Engineer: The target is a DUF1413 domain-containing protein: MFEELRAIIAQKVNELEVGSRFNIRDLLGEDWPDGQGAARQLGRDFRANLRDFPEVEDEGKDGENLRWYRRT

The starting antibody Fv, with its heavy (HC) and light (LC) chains each numbered sequentially: VH: EVKLVESGGGLVQPGGSRKLSCAASGFTLDHGRLAWVRQAPGKGPEWVAFIKVVLNQIYYADTVTGRFTISRENAKNTLYLEMSSLRSEDTAMYYCARLDLGVSPLFNRDYWGQGTSVTVSS VL: DVVMTQTPLSLPVSLGDQASISCRSSQSLVLGGYITQLHWYLQKPGQSPKLLIYKVSNRASGVPDRFSGSGSGTDFTLKISRVEAEDLGVYFCSQSQYTPSTFGGGTKLEIK

Predicted structure:
């Protein structure tokens, strides 16, 4: 599932202004998978593969348990 | 200019078939959610069918399952709705939509066509 | 399916009035780790629905700042601070948090 979305994730990250913050669900929007198990796995896979997105910095979780990233 | 244009509607007898088309121009139907939404006269909209393009996840409303088929043709940049076993309750305006509600207004890309009317009448 | 209930069904106003439209979902749209997928559309006579507000409170491109959305859980509100003639029509809330996505029944904003 992550591999199917890799290209669109890269494209949407590239469209962000430098300095913008995002979470992966909001970035993907209507490309986000149905089903909570698949969605959680996608979130984990994106985090585990951040090496492939050098323009993305992990900013950790906020007080509402949302994980944020930044376009650098 | 971005456009979605539906076609293929009209008058059809109960039990009949129709194939609706939705041609996109100014953008490619290559991601997001592609949908058919119908609205009967004087009623609210109803999601009839949609496809999440990248993951190929498809949904049909219970009222149309087994009778309607959503599909797309990449070479023509076109979304389709094949309708069979039509009933009077399928009478509605049928809208095509592409939804991609991402981060901030800069990436908000919710497009709707103007609709094509389907009337099922004996 | 998540049922979306709108009130009022009809909202007569004078131009310049504030208007407030309510949308209630049959189950909470709070899902831990996810942004709430509650949206508002305006449909003018003879037109397709047009997006006004997405993800509870974000204005779509070109939507004036007199429109605002708020709420959480099961209770959501659209407000128009100063109604103009171009704002008349039928307002729908919609959720895409759970499949199938669903619309509310609509609220007609009309001149008193």
């Amino acid at each position: 599932m992550f591999e199917e979305l890799r290209a669109i994730i890269a494209q949407k990250v590239n469209e962000l202004e430098v300095g913008s913050r995002f979470n992966i669900r909001d970035l993907l929007g209507e490309d986000w998978p149905d089903g909570q198990g698949a969605a959680r796995q996608l979130g984990r896979d994106f985090r585990a593969n951040l090496r492939d997105f050098p323009e993305v910095e992990d900013e950790g979780k906020d007080g509402e348990n949302l994980r944020w990233y930044r376009r650098t | 200019e971005v456009k979605l244009v539906e076609s293929g509607g009209g008058l059809v007898q109960p039990g009949g078939s129709r194939k609706l088309s939705c041609a996109a121009s100014g953008f490619t139907l290559d991601h997001g959610r592609l949908a058919w939404v119908r609205q009967a006269p004087g009623k609210g909209p109803e999601w009839v069918a949609f496809i999440k393009v990248v993951l190929n996840q498809i949904y049909y409303a219970d009222t149309v399952t087994g009778r309607f088929t959503i599909s797309r043709e990449n070479a023509k940049n076109t979304l389709y709705l094949e309708m069979s076993s039509l009933r009077s309750e399928d009478t509605a305006m049928y809208y095509c939509a592409r939804l991609d509600l991402g981060v901030s207004p800069l990436f908000n890309r919710d497009y709707w066509g103007q609709g094509t009317s389907v009337t099922v009448s004996s | 399916d998540v049922v979306m209930t709108q009130t009022p069904l009809s909202l007569p106003v004078s131009l310049g009035d504030q208007a407030s439209i309510s949308c209630r979902s049959s189950q909470s749209l709070v899902l831990g780790g996810y942004i709430t997928q509650l949206h508002w559309y305006l449909q003018k006579p003879g037109q397709s629905p047009k997006l006004l507000i997405y993800k509870v409170s974000n204005r779509a491109s070109g939507v004036p700042d007199r429109f605002s959305g708020s709420g959480s859980g099961t209770d959501f509100t659209l407000k128009i601070s100063r109604v103009e003639a171009e704002d008349l029509g039928v307002y729908f809330c919609s959720q895409s948090q759970y499949t199938p996505s669903t619309f509310g029944g609509g609220t007609k904003l009309e001149i008193k």

Analyst: All structures and effects here come from comparing computed models, not from measurement.

Engineer: The first design changes HC Asp100 to Val and LC Ile35 to His. Asp100 salt-bridges target Lys12 but sits near the like-charged Asp31; Ile35 rests on target Asp26. How does this alter recognition?

Analyst: Predicted recognition is essentially unchanged, so the starting sequence remains the working design. Val100 has no steady contact, while His35 adds a backbone hydrogen bond to target Asp26. Losing both an attraction and a repulsion may even out.

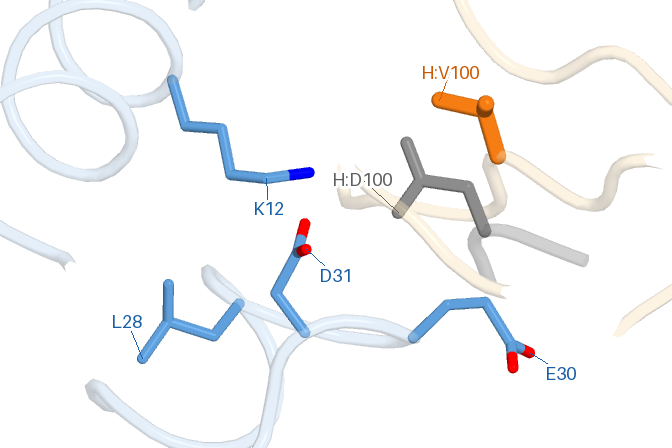
HC Asp100 to Val beside target Lys12 and Asp31, with the old side chain gray, the new orange and the target blue. Each close-up shows one of several predicted models, with close polar atoms joined by dashes; the text counts only contacts that most of the models share.

Engineer: HC Gly102 grazes target Asp26, Leu27 and Gly29. Would Gly102 to Lys tighten or loosen the grip?

Analyst: Loosen it, the models suggest, although Lys102 meets target Lys12 and salt-bridges Glu15. The loop may need glycine's compactness or flexibility.

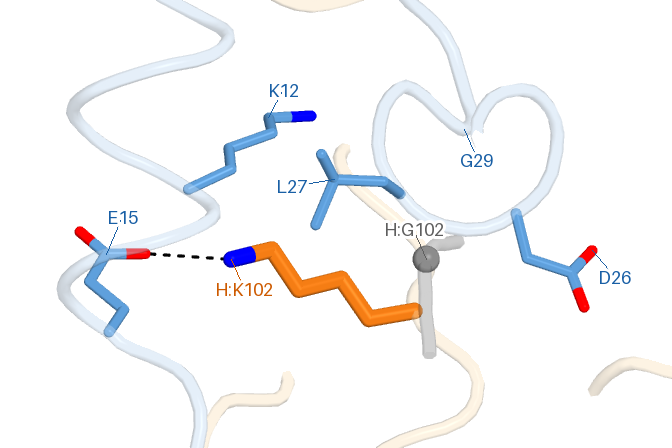
HC Gly102 to Lys with target Lys12, Glu15 and Asp26.

Engineer: HC Gly32 hydrogen-bonds target Asp31 through its backbone, and LC Lys55 pairs with target Asp26. Is binding better or worse after Gly32 to Glu and Lys55 to Ser?

Analyst: Far worse in prediction, with no reliable placement on the target. Adding an acid near an acidic loop and removing a salt bridge could each contribute.

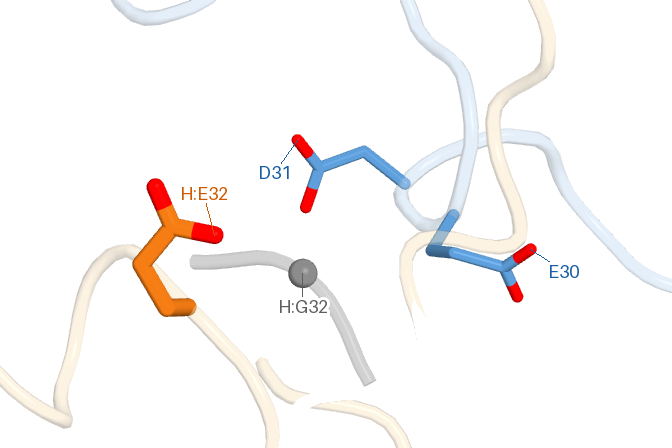
HC Gly32 to Glu, overlaid on the earlier pose, with target Glu30 and Asp31.

Engineer: Next are HC Gly102 to Arg and HC Val103 to Tyr. Gly102 makes only glancing contact; Val103 touches target Asp26 and shares a backbone hydrogen bond with it. Is the pair deleterious?

Analyst: Yes, it is predicted to be. Arg102 pairs with target Glu15 but presses against the positive Lys12, and Tyr103 loses the hydrogen bond. Either could be costly.

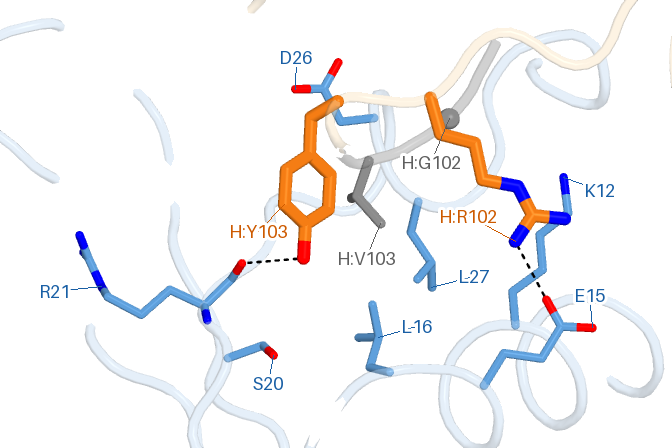
HC Gly102 to Arg and Val103 to Tyr with target Lys12, Glu15 and Asp26.

Engineer: HC Ser104 has no lasting target contact. Does Ser104 to Gly strengthen binding?

Analyst: Yes, predicted binding strengthens, and this becomes the working design. Gly104 only brushes target Leu16, but HC Val103, Leu106 and Phe107 gain packing on target Leu16, Glu15 and Ile8, respectively. HC Arg109 loses its salt bridge to target Glu15. Glycine probably lets the loop settle differently against the helix.

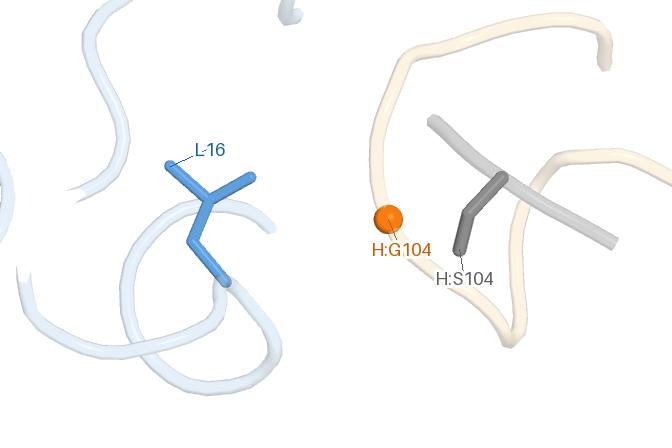
HC Ser104 to Gly near target Leu16, with the old binder overlaid on the new pose.

Engineer: HC Val103 now lies against target Leu16, Asp26 and Leu27, with Gly104 skimming Leu16. How do Val103 to Tyr and Gly104 to Trp affect recognition?

Analyst: Modelled recognition holds level, so neither is kept. Tyr103 adds target Phe22 and a hydrogen bond to Arg21's backbone, while Trp104 finds no steady partner. HC Arg109 regains its salt bridge, but HC Phe107 loses helix contacts, perhaps cancelling the gains.

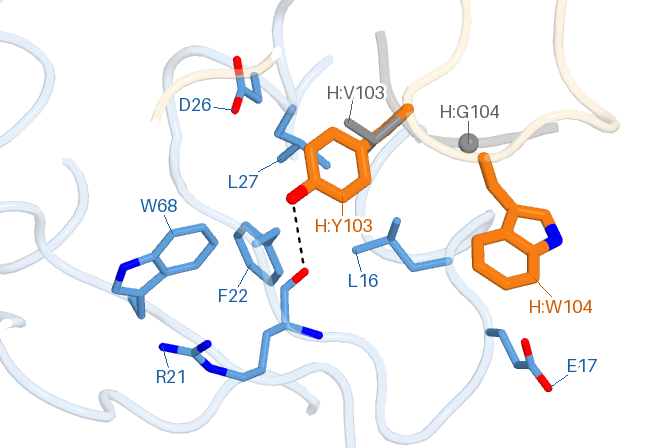
HC Val103 to Tyr and Gly104 to Trp with target Leu16, Arg21 and Phe22.

Engineer: HC Lys52 bonds to target Trp32's backbone and salt-bridges Asp34; HC Gly102 hardly touches anything. Would Lys52 to Asn with Gly102 to Asn tighten or loosen the grip?

Analyst: The predicted grip loosens. Asn52 bonds to the backbone of target Asp31 and Trp32 but loses the salt bridge. Asn102 meets target Lys12, and HC Leu106 and Phe107 lose packing. Even a neutral side chain at 102 may disturb the loop, though Asn52 could be responsible.

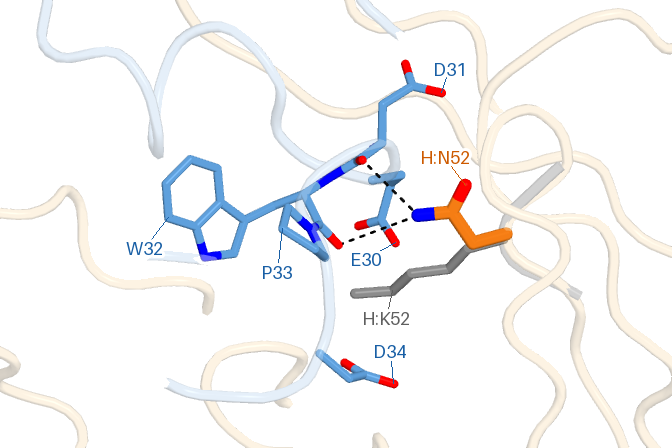
HC Lys52 to Asn with target Asp31, Trp32 and Asp34.

Engineer: LC Leu31 grazes target Arg25, and LC Tyr34 covers target Asn23, Arg25, Asp26 and Leu66. Is binding better or worse after Leu31 to Phe and Tyr34 to Met?

Analyst: Neither; it should be similar, and both are left behind. Phe31 reaches target Gln36, Met34 lies on target Arg25 and Trp32, and LC Gly33 loses its bond to target Glu64. The new packing may replace what is lost.

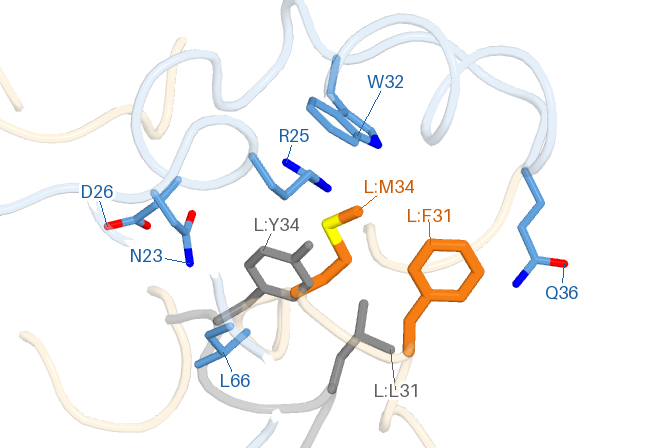
LC Leu31 to Phe and Tyr34 to Met with target Arg25, Trp32 and Gln36.

Engineer: HC Leu99 sits against target Glu30. Is Leu99 to Val deleterious?

Analyst: No, it is predicted to be neutral and isn't adopted. Valine still reaches target Glu30, which apparently suffices, although HC Phe107 slips off target Ile8.

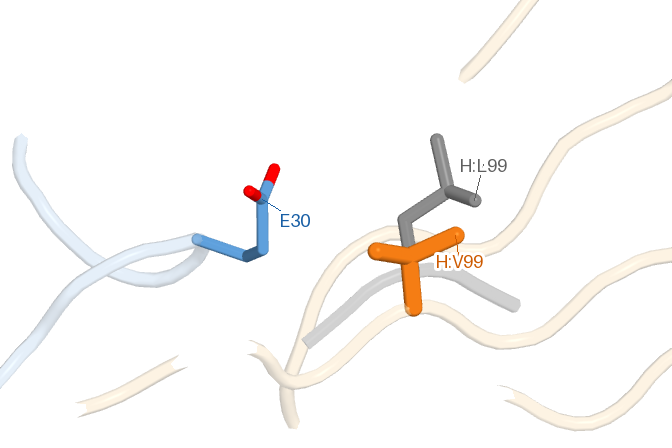
HC Leu99 to Val with target Glu30.

Engineer: LC Ile35 now touches target Asp26 and hydrogen-bonds it through the backbone. Does Ile35 to Val strengthen binding?

Analyst: No, computed binding stays about the same, so isoleucine remains. Valine keeps both interactions, suggesting the extra carbon matters little.

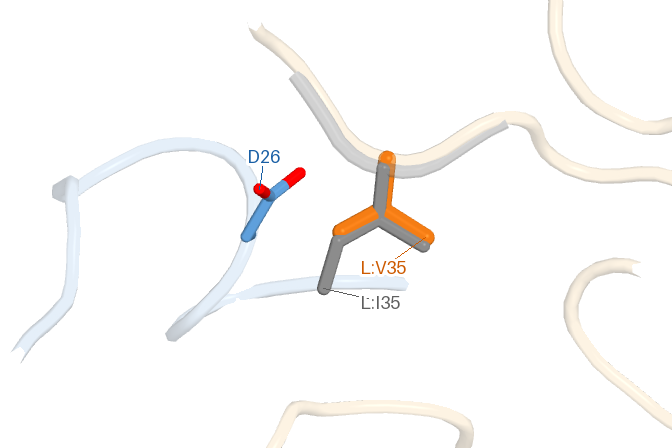
LC Ile35 to Val with target Asp26.

Engineer: HC Asp100 pairs with target Lys12 near Asp31, and HC Leu101 brushes target Gly29 and Glu30. How do Asp100 to Lys and Leu101 to Thr alter recognition?

Analyst: Predicted recognition worsens. Thr101 hydrogen-bonds target Lys12, Leu28, Glu30 and Asp31, but Lys100 only grazes Glu30, and HC Val103 loses its packing. The polar gains probably cannot repay that loss of hydrophobic contact.

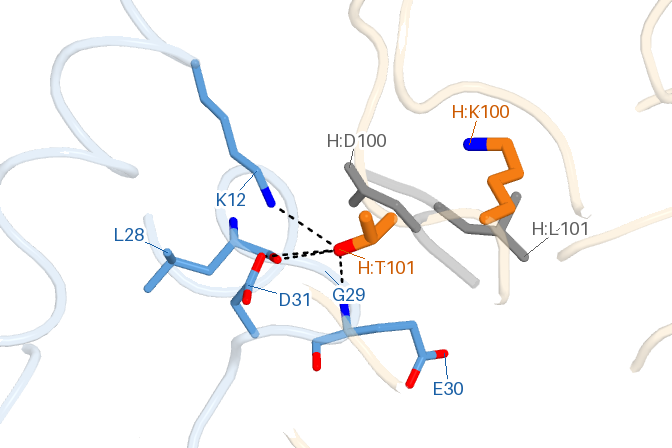
HC Asp100 to Lys and Leu101 to Thr with target Lys12, Glu30 and Asp31.

Engineer: HC Leu55 contacts target Met1, Glu4, Leu5 and Pro33, while LC Gln37 just reaches target Asp26. Would Leu55 to Ile with Gln37 to Arg tighten or loosen the grip?

Analyst: Tighten it, by prediction, and both enter the working design. Ile55 gives up target Glu4 but keeps the hydrophobic contacts. Arg37 salt-bridges target Asp26, bonds to its backbone and touches Gly29. A positive charge plausibly suits this acidic stretch, but either mutation could supply the gain.

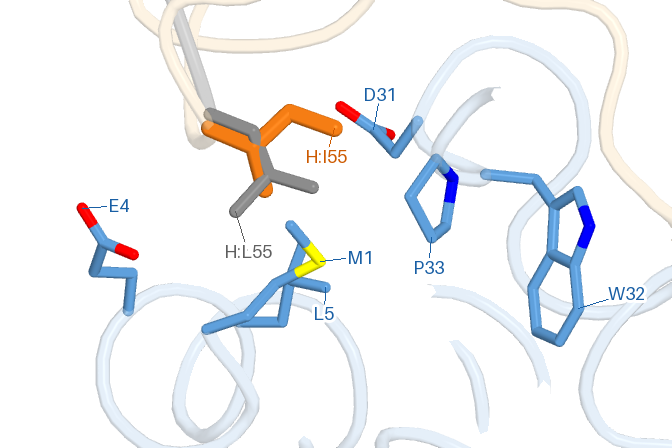
HC Leu55 to Ile with target Met1, Glu4, Leu5 and Pro33.

Engineer: LC Tyr34 still spans target Asn23, Arg25, Asp26 and Leu66. Is binding better or worse after Tyr34 to Leu?

Analyst: Worse, in the models. Leu34 shifts to target Trp68 and bonds to Asp26 through its backbone. LC Ile35 and Gln97 lose hydrogen bonds, and HC Asp100 its salt bridge. Leucine may be too short for a surface that tyrosine, or methionine in the earlier pair, can cover.

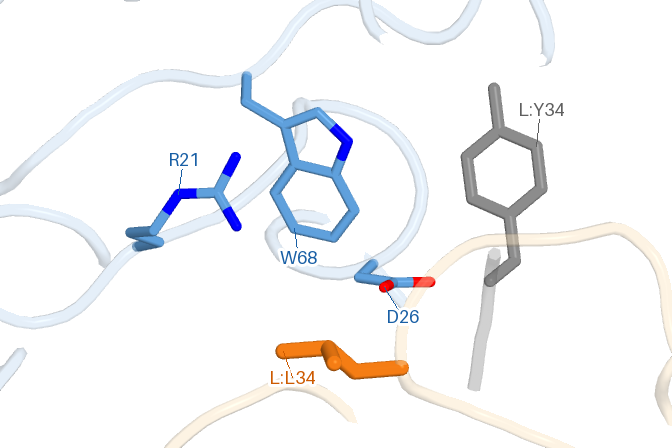
LC Tyr34 to Leu with target Asp26 and Trp68, with the old binder overlaid on the new pose.

Engineer: HC Val54 touches target Glu4 and Leu5; HC Ile55 touches target Met1, Leu5 and Pro33. Are Val54 to Ile and Ile55 to Val deleterious?

Analyst: No, together they are predicted to help, and both join the working design. Ile54 also reaches target Ile8, while Val55 keeps all of its predecessor's contacts. Moving bulk between the positions may fit the helix's hydrophobic face better.

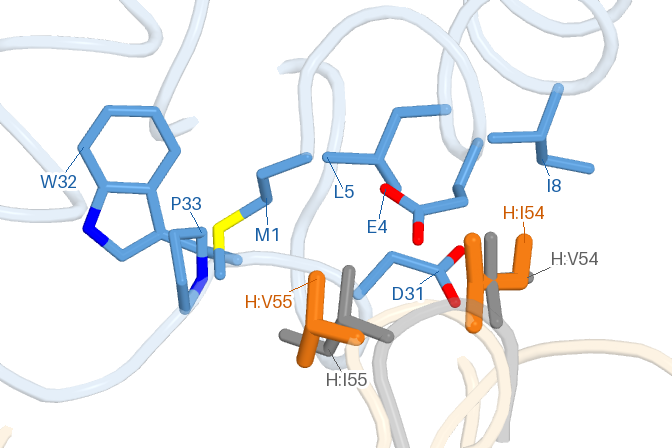
HC Val54 to Ile and Ile55 to Val with target Met1, Leu5, Ile8 and Pro33.

Engineer: HC Asp100, still near target Asp31, pairs with Lys12 and shares a backbone bond with Glu30. LC Ile35 holds target Asp26. Do Asp100 to Glu and Ile35 to Val strengthen binding?

Analyst: No, expected binding is similar, and neither is retained. Val35 preserves the contacts there. Glu100 keeps only the backbone bond, so the lost attraction and repulsion may again balance.

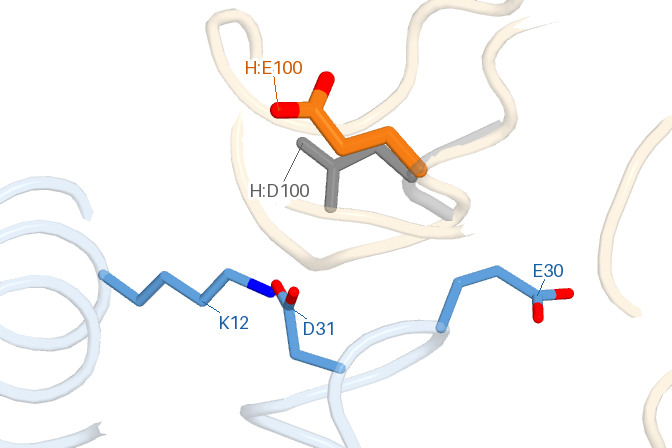
HC Asp100 to Glu with target Lys12, Glu30 and Asp31.

Engineer: HC Gly32 bonds to target Asp31, and LC Tyr34 covers target Asn23, Arg25, Asp26 and Leu66. How do Gly32 to Ser and Tyr34 to Thr alter recognition?

Analyst: Predicted recognition worsens sharply, leaving no dependable pose. Position 32 may lack room for a side chain, and threonine may be too short at 34; their effects can't be separated.

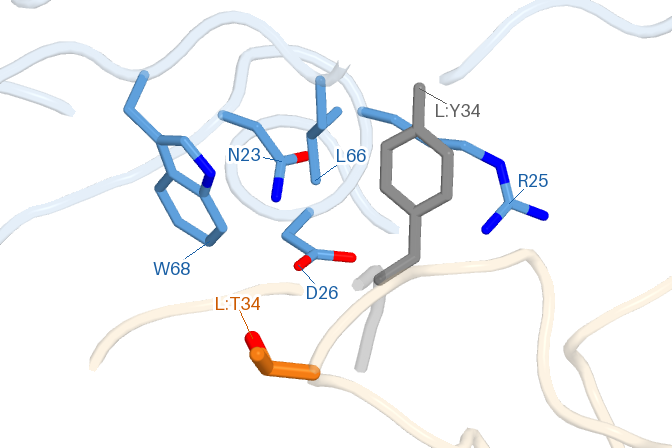
LC Tyr34 to Thr, overlaid on the earlier pose, with target Arg25, Asp26 and Leu66.

Engineer: Which design is best overall?

Analyst: The one carrying HC Val54 to Ile, HC Leu55 to Val, HC Ser104 to Gly and LC Gln37 to Arg. It is predicted to bind far better than the start, with a confidently modelled interface: VH: EVKLVESGGGLVQPGGSRKLSCAASGFTLDHGRLAWVRQAPGKGPEWVAFIKVIVNQIYYADTVTGRFTISRENAKNTLYLEMSSLRSEDTAMYYCARLDLGVGPLFNRDYWGQGTSVTVSS VL: DVVMTQTPLSLPVSLGDQASISCRSSQSLVLGGYITRLHWYLQKPGQSPKLLIYKVSNRASGVPDRFSGSGSGTDFTLKISRVEAEDLGVYFCSQSQYTPSTFGGGTKLEIK

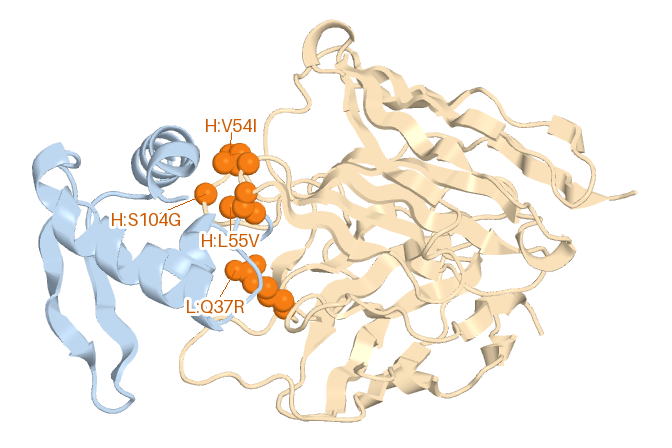
The final complex, with the target pale blue, the binder pale orange and the mutated side chains as orange spheres.

Engineer: What does this target want from a binder?

Analyst: The predictions favor branched hydrophobic residues at HC 54 and 55 against target Met1, Leu5, Ile8 and Pro33. They also favor HC Val103, Leu106 and Phe107 packed around target Lys12, Glu15, Leu16 and Leu27, apparently helped by HC Gly104.

The target's acidic loop takes positive partners: HC Arg33 for Glu30 and HC Lys52 for Asp34. Around target Arg25 and Asp26, the models favor a long or aromatic side chain at LC 34. LC Arg37 is less certain, since in the final model it lacks its salt bridge and sits near the like-charged target Arg25.

Avoid side chains at HC 102, shorter ones at LC 34, and polar gains that cost packing. Keeping HC Gly32 looks prudent, though it never changes alone. HC 99 and LC 35 tolerate valine, but offer no predicted gain from it.